User: A binder on a helical protein has to bury greasy side chains without stranding the charged and polar groups among them. How can a nanobody manage that on this bacterial tetratricopeptide repeat protein?

The target: MSQSISTTQDDLAQKSTLELAQLLAEKCAIAPNDWHRLKANRKAQANQHITAALVYLESGQTQEALAHLQQAVGWLDRSVSPLPCPTHGTH

The starting nanobody: QVQLQESGGGLVQPGGSLRLSCAASGSSFIPFYMGWYRQPPGKQREWVATIGLGGGAAYADSVKGRFAISRDNAKNTVYLQMNDLKPEDTAVYYCNADDGRSESWGQGTQVTVSS

Backbone model:
């Protein structure tokens, strides 16, 4: 009976804030296979930046965290806009 | 626009290794996806590997298990460790960065695998 205590809660207690932030950032990162579809999606972009910022903040990299937060704001307030297709940089 | 500079190419024997680097510079660039493409002689450019900001990576089937992509976000640099190189890996390797607004390409670095 006592061994049926949730292992999910024990796992959270054993993880540092940085480790939890890294797991969340991995989950929110736009996967390579989804990039074409999601790179213009404002929520997906904002989530990716917010979670990256948290990882940088927890690892003591405050300037990088700030840069990511500014990008997240830009996706949400629409001051950042996607382009419809890549340019031909090598031809 | 961000500028991308590749380095680390060269001539290597089959079975050898090379490590490519791609440094991003320019104002306020934070690349989301950085990756590598290659153009073999007389062929179209083909995708090799991509790494996202969180470290998730994907590889073309032809290089899986032999190549490893990584990034150092503090230096805005992406690396491609190429092991067990084969003659068919001979190509100009191009670095790419895509932040969802724009896409940037380096000028390329030559990798030649020949005995």
């Amino acid at each position: 009976m006592s061994q049926s205590i949730s292992t999910t809660q024990d796992d959270l207690a054993q993880k540092s804030t940085l480790e939890l932030a890294q797991l969340l950032a991995e989950k929110c990162a736009i996967a390579p296979n989804d990039w074409h579809r999601l790179k213009a999606n404002r929520k997906a972009q904002a989530n990716q930046h917010i979670t990256a910022a948290l990882v940088y903040l927890e690892s003591g990299q405050t300037q990088e965290a700030l840069a990511h937060l500014q990008q997240a704001v830009g996706w949400l307030d629409r001051s950042v806009s996607p382009l419809p297709c890549p340019t031909h940089g090598t031809h | 626009q961000v500028q991308l500079q590749e380095s680390g190419g060269g001539l290597v024997q089959p079975g050898g290794s090379l490590r490519l680097s791609c440094a991003a510079s320019g104002s306020s660039f934070i690349p989301f996806y950085m990756g590598w493409y290659r153009q073999p002689p007389g062929k179209q450019r083909e995708w090799v590997a991509t790494i996202g900001l969180g470290g998730g990576a994907a590889y073309a089937d032809s290089v899986k298990g032999r190549f490893a992509i990584s990034r150092d976000n503090a230096k805005n640099t992406v690396y491609l460790q190429m092991n067990d190189l084969k003659p068919e890996d001979t190509a100009v390797y191009y670095c790419n960065a895509d932040d969802g607004r724009s896409e940037s390409w380096g000028q390329g670095t030559q990798v030649t695998v020949s005995s």

Reply: Its binding loops, CDR1 to CDR3, must match the surface in both shape and chemistry. All structures and binding changes here come from computer prediction, not from experiment. Residues are numbered sequentially along each chain, not by an antibody scheme, and every replacement is in the nanobody.

User: What does aspartate 99 to tryptophan do in CDR3?

Reply: The starting design has no reliable pose, so Asp99 has no known partners. Predicted affinity falls. The candidate cannot be placed reliably either, leaving no contacts to explain the drop, and the starting design remains the current lead.

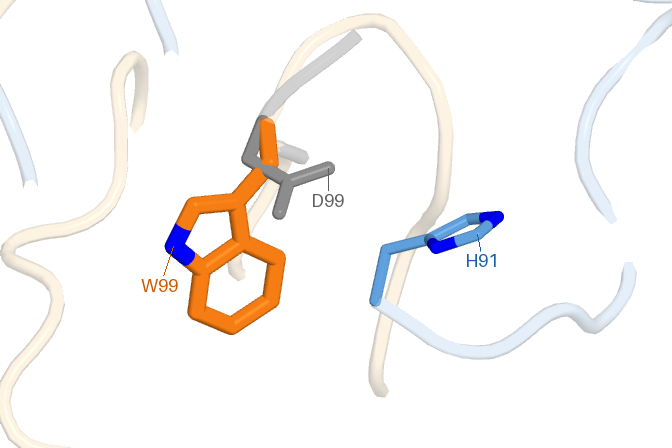
Aspartate 99 to tryptophan near target His91, with the old binder overlaid on the new pose, the old side chain gray, the new one orange and the target blue. Here and below, any dashes link polar atoms that lie close in one sampled model; some don't hold up in repeat predictions, and the text doesn't count them.

User: And glycine 54 to isoleucine, in CDR2?

Reply: Gly54 likewise has no defined contacts. Predicted affinity rises sharply, and this candidate becomes the current lead. A definite pose emerges, with Ile54 against the target's Ala52, Val55 and Tyr56. A branched hydrocarbon probably gives the loop a hydrophobic foothold that glycine cannot supply.

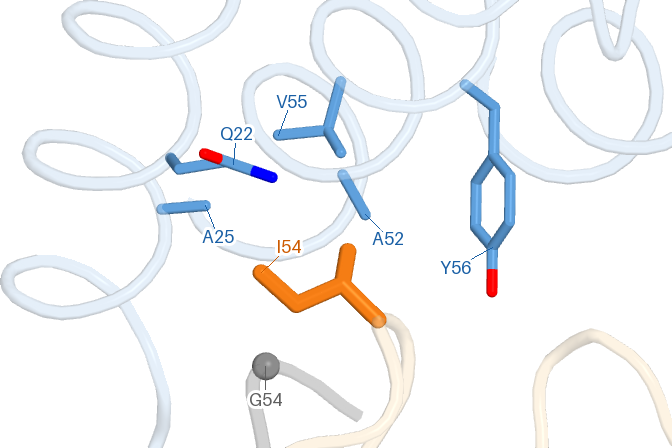
Glycine 54 to isoleucine, with target Ala52, Val55 and Tyr56.

User: What about isoleucine 30 to tyrosine together with tyrosine 33 to tryptophan?

Reply: Both are in CDR1. The binder's Ile30 rests on target Glu64, Ala67 and His68. Its Tyr33 lies against target Trp35 and Gln48, hydrogen bonding to Gln48 and to the backbone of the target's own Ile30. Predicted affinity falls steeply, and the pose becomes uncertain. Both side chains grow and Tyr33's hydroxyl disappears, so either crowding or lost hydrogen bonding could be responsible.

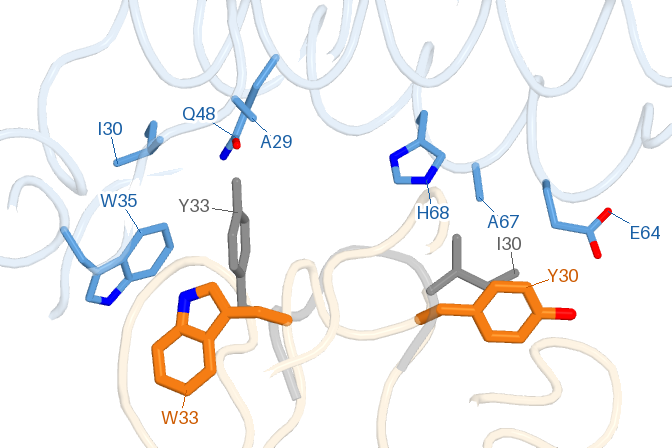
Isoleucine 30 to tyrosine and tyrosine 33 to tryptophan, overlaid on the earlier pose, with target Trp35, Gln48, Glu64 and His68.

User: How does glycine 56 to arginine fare?

Reply: Gly56, in CDR2, has no lasting contact with the target. The result is a large fall in predicted affinity, with no dependable pose. The contacts offer no explanation, though losing glycine's flexibility might matter in this version of the loop.

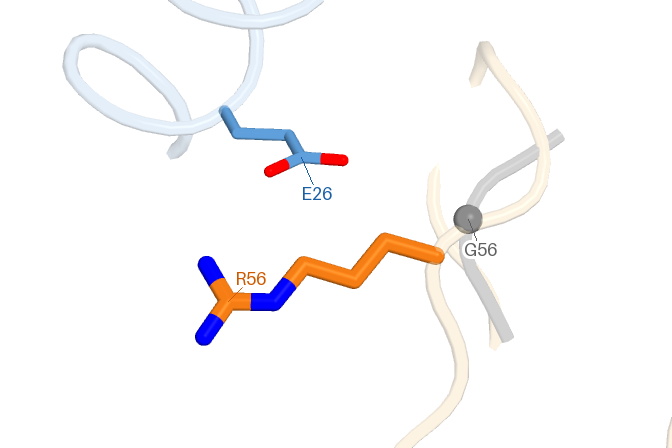
Glycine 56 to arginine, with target Glu26.

User: What happens with serine 102 to threonine?

Reply: Ser102, in CDR3, leans on Leu83 in a target loop. Predicted affinity is essentially unchanged. Thr102 leans on the same leucine, so the added methyl seems to be tolerated without contributing much. The current lead keeps serine.

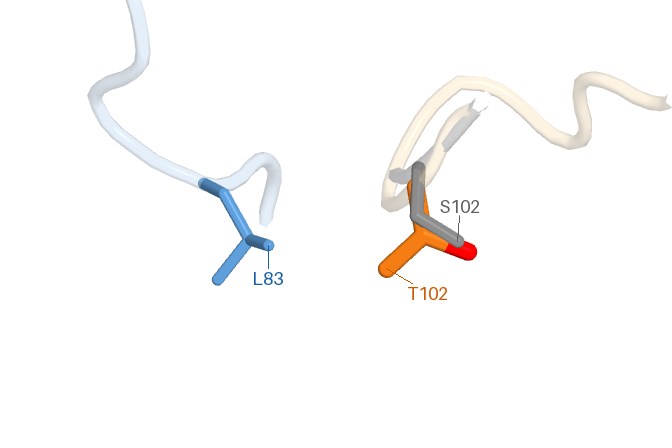
Serine 102 to threonine, with target Leu83.

User: And alanine 58 to arginine?

Reply: Ala58, in CDR2, has no consistent target partner. Predicted affinity falls a long way, and the nanobody no longer settles into a clear position. A long, charged side chain may be hard to accommodate here, but no contact shows that.

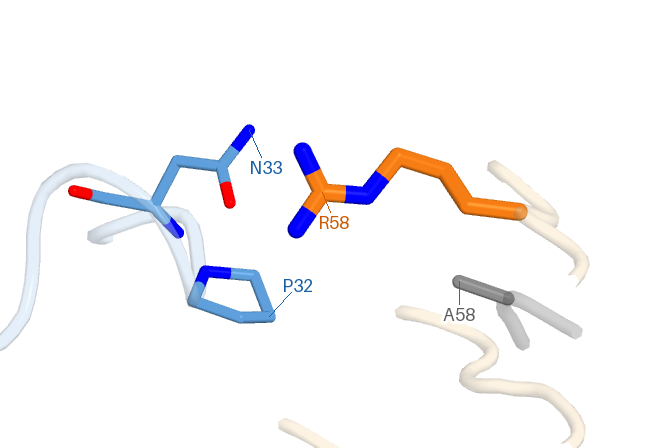
Alanine 58 to arginine, with target Pro32 and Asn33.

User: What does serine 28 to threonine do?

Reply: Ser28, in CDR1, does not engage the target steadily. Predicted affinity falls. Thr28 finds no partner either, while the binder's Ile30 loses target Glu64 and its Ile54 loses target Tyr56. The effect looks indirect, perhaps because a branched side chain alters how the loop sits.

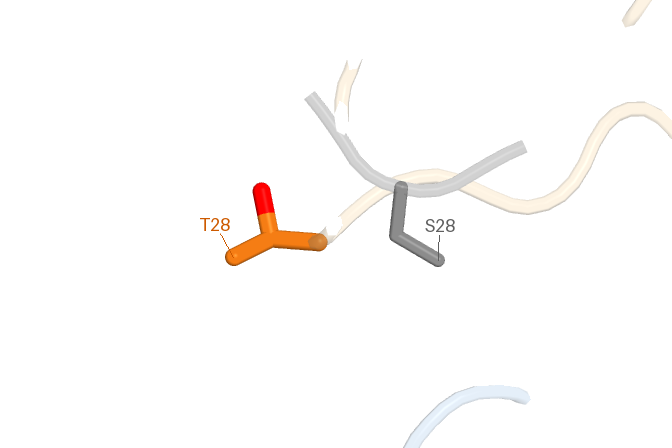
Serine 28 to threonine, with no target residue close enough to draw.

User: Suppose CDR3 takes aspartate 98 to glutamate and glycine 100 to asparagine.

Reply: Asp98 forms a salt bridge with target Lys39, and both touches and hydrogen bonds to target Trp35. Gly100 only grazes the target's Trp35, Lys39, Gln45, Trp75 and Pro82. Predicted affinity falls heavily, and no trustworthy pose remains. Glutamate keeps the charge but reaches farther, while asparagine adds bulk in close quarters; either could upset the fit.

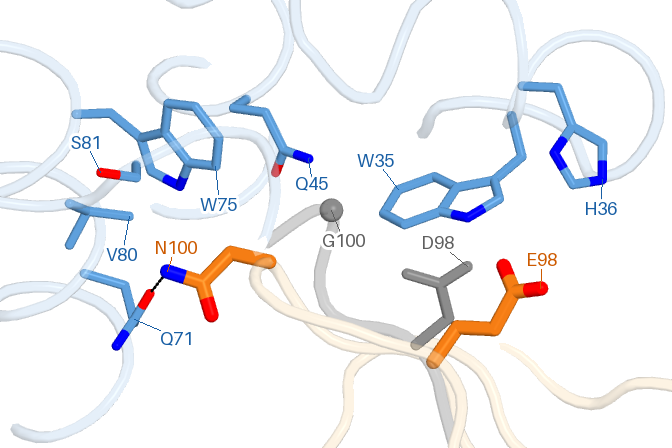
Aspartate 98 to glutamate and glycine 100 to asparagine, with target Trp35, Gln45 and Trp75.

User: What about glycine 100 to valine with arginine 101 to asparagine?

Reply: Gly100 skims that same cluster, and Arg101 makes a main-chain hydrogen bond with the backbone of target Leu83. There is a steep fall in predicted affinity, and the placement is uncertain. Asparagine could in principle keep a backbone bond, which casts suspicion on valine's bulk, but the two replacements are not separated.

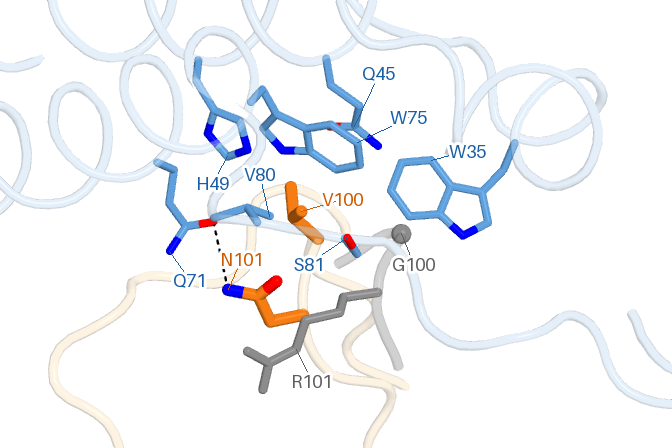
Glycine 100 to valine and arginine 101 to asparagine, with target Trp35, Trp75, Val80 and Ser81.

User: And aspartate 98 to methionine with glycine 100 to threonine?

Reply: Asp98 engages target Trp35 and Lys39, with Gly100 lightly touching both. Predicted affinity falls sharply, leaving no clear pose. Methionine cannot form the salt bridge, and threonine puts a branch where there was only hydrogen. Either might account for the loss.

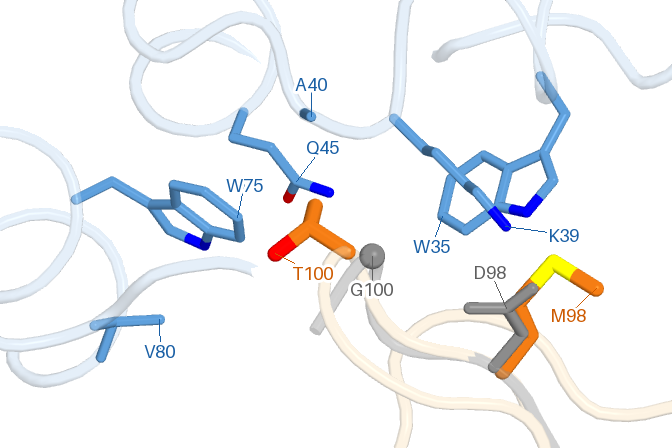
Aspartate 98 to methionine and glycine 100 to threonine, overlaid on the earlier pose, with target Trp35, Lys39 and Gln45.

User: How about proline 31 to isoleucine with glycine 100 to aspartate?

Reply: Pro31, in CDR1, sits against target Gln71, and Gly100 lies close to the target's Trp35 and Trp75. Predicted affinity falls by a wide margin, and the pose is unresolved. Every candidate so far that replaces Gly100 has suffered, so this result says little about Ile31 itself.

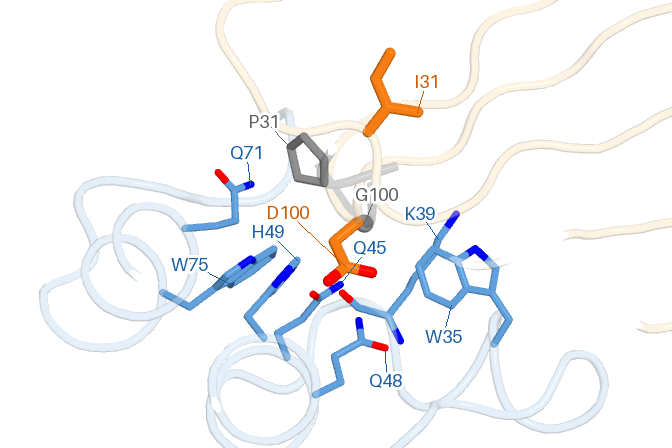
Proline 31 to isoleucine and glycine 100 to aspartate, overlaid on the earlier pose, with target Trp35, His49, Gln71 and Trp75.

User: And proline 31 to isoleucine with glycine 56 to arginine?

Reply: Pro31 touches target Gln71, while Gly56 has no regular partner. Predicted affinity rises, and the current lead now carries both replacements along with Ile54. Ile31 contacts the target's His49, Ala67 and Gln71, and Arg56 lies along target Glu26 and forms a salt bridge with it. The binder's Ile30 trades target Ala67 for Tyr56, which Ile54 releases.

Arg56 alone was unfavorable, so its effect evidently depends on position 31. Ile31 may seat the nanobody so that the arginine can pair with the glutamate, though Ile31 has not been tried alone.

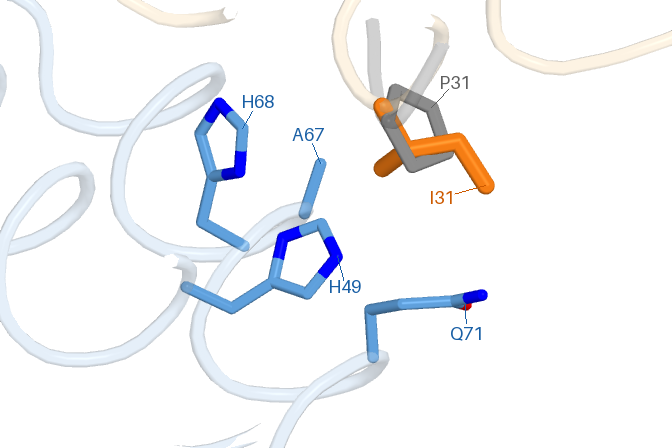
Proline 31 to isoleucine, with target His49, Ala67, His68 and Gln71.

User: What follows from arginine 56 to asparagine with aspartate 98 to isoleucine?

Reply: Arg56 pairs with target Glu26, and Asp98 with target Lys39 and Trp35. Predicted affinity falls far below that of the current lead. Asn56 has no stable contact, and Ile98 touches Trp35 without the hydrogen bond or the salt bridge. The pose shifts, rearranging CDR1's contacts and parting Ile31 from target Gln71. Hydrophobic contact apparently cannot make up for the lost charge pairs, though their separate shares are unknown.

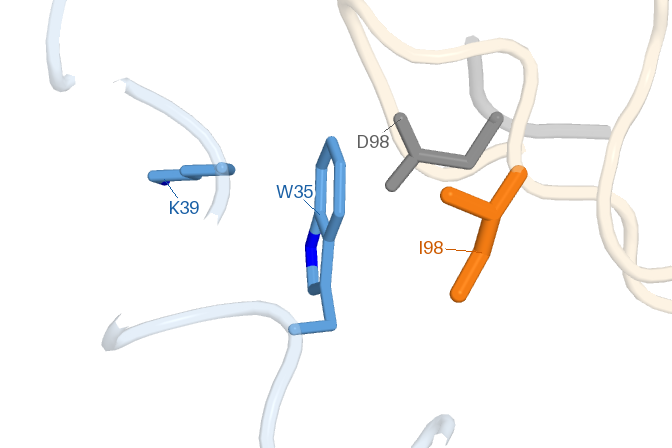
Aspartate 98 to isoleucine, with target Trp35 and Lys39.

User: What about tyrosine 33 to tryptophan with aspartate 99 to tyrosine?

Reply: Tyr33 hydrogen bonds to target Gln48 and the target's Ile30 backbone, while Asp99 brushes the target's Trp35, Gln45, Gln71 and Trp75. The fall in predicted affinity is large, and the pose is no longer secure. Both candidates with Trp33 fare poorly, as do both with an aromatic at 99. Lost hydrogen bonding and excess bulk are each plausible causes.

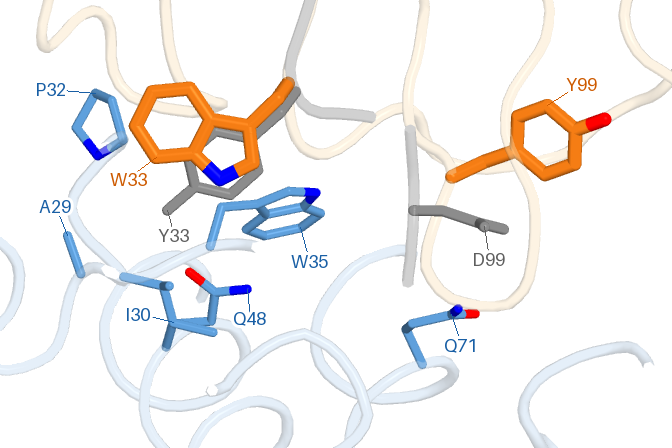
Tyrosine 33 to tryptophan and aspartate 99 to tyrosine, overlaid on the earlier pose, with target Ile30, Trp35, Gln48 and Gln71.

User: What does alanine 58 to arginine do in the current lead?

Reply: Ala58 now just reaches target Pro32. Predicted affinity falls sharply here too. Arg58 makes only the same faint contact, and the nanobody shifts: its Ile30 leaves target Tyr56 and Glu64 for His49 and Ala67, and its Ile31 loses target Gln71. The arginine seems to disturb the fit without finding a charged partner.

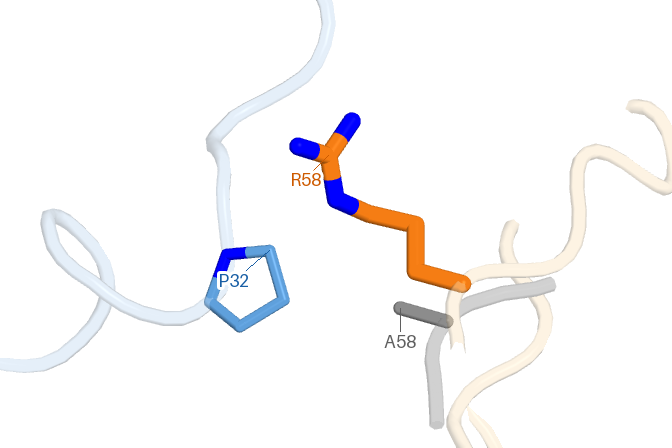
Alanine 58 to arginine, with target Pro32.

User: And glycine 100 to aspartate alone?

Reply: Gly100 still makes glancing contact with the target's Trp35, Lys39, Gln45, Trp75 and Pro82. Predicted affinity falls steeply, with no reliable pose. This time the replacement at 100 is enough by itself. Asparagine, valine and threonine also appeared in poor candidates, so limited room or a need for glycine's backbone freedom is a likelier reason than charge.

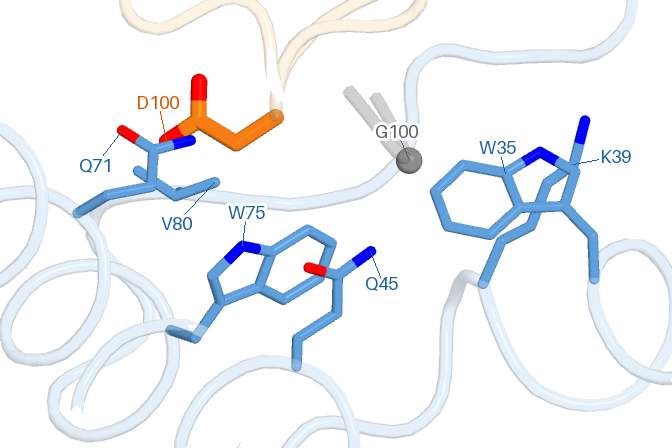
Glycine 100 to aspartate, overlaid on the earlier pose, with target Trp35, Lys39, Gln45 and Trp75.

User: What about isoleucine 54 to valine with arginine 101 to lysine?

Reply: Ile54 contacts target Ala52 and Val55. Arg101 rests on target Val80 and hydrogen bonds to the backbones of target Ser81 and Leu83. Predicted affinity rises, and both replacements join the current lead. Val54 nestles against target Ala25 and Ala29, while Lys101 keeps Val80 but not those hydrogen bonds.

The binder's Tyr33 and Thr50 gain contacts with target Ile30 and Pro32, respectively, and its Leu53 lets go of target Tyr56 and His68. Arg56 swaps its salt bridge for a hydrogen bond to target Glu26's backbone. The smaller valine may let CDR2 settle more comfortably, but neither replacement can be credited alone.

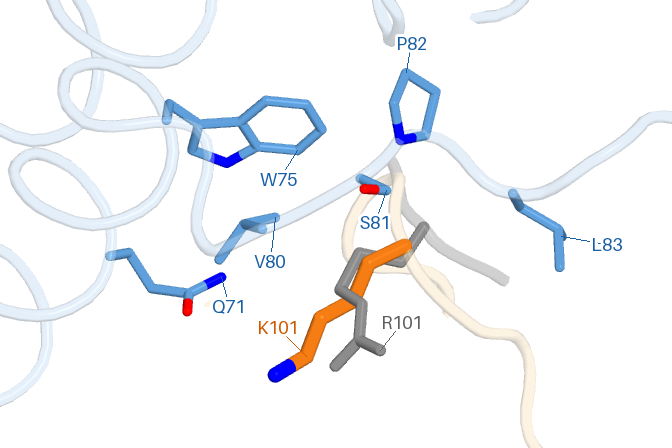
Arginine 101 to lysine, with target Val80, Ser81, Pro82 and Leu83.

User: Which design comes out best overall?

Reply: That last candidate, which differs from the start by Ile31, Val54, Arg56 and Lys101. Its predicted affinity is far higher, and its interface is modelled with confidence.

Its sequence: QVQLQESGGGLVQPGGSLRLSCAASGSSFIIFYMGWYRQPPGKQREWVATIGLVGRAAYADSVKGRFAISRDNAKNTVYLQMNDLKPEDTAVYYCNADDGKSESWGQGTQVTVSS

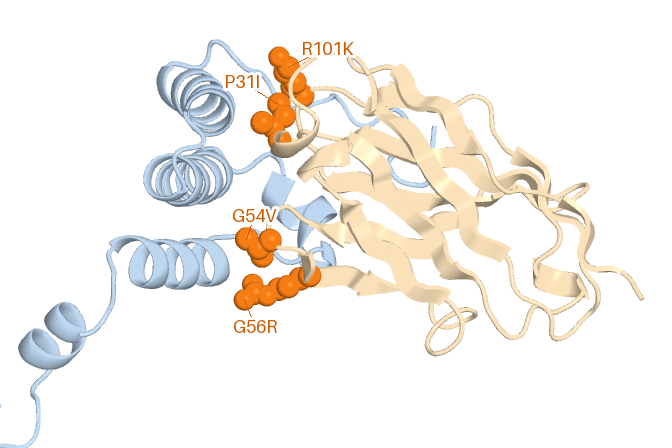
The final complex, with the target pale blue, the binder pale orange and the side chains that differ from the start as orange spheres.

User: So what does this target want from a binder?

Reply: The predictions favor branched hydrophobic side chains against its helices: isoleucines at binder positions 30 and 31 for the surface around target His49, Tyr56, Ala67 and His68, and valine or isoleucine at 54. They favor polar groups with specific partners, namely Tyr33 for target Gln48 and the target's Ile30 backbone, and Asp98 for target Trp35 and Lys39. Arg56 suits target Glu26, but helps only in candidates that also carry Ile31.

In CDR3 they favor glycine at 100, whose main chain finally bonds to target Leu83, and a long basic residue at 101 beside target Val80. They disfavor the side chains tried at 100, arginine at 58, threonine at 28 and aromatics at 99. Larger rings at 30 and 33 and replacements for Asp98 also look best avoided, although that evidence comes only from paired changes.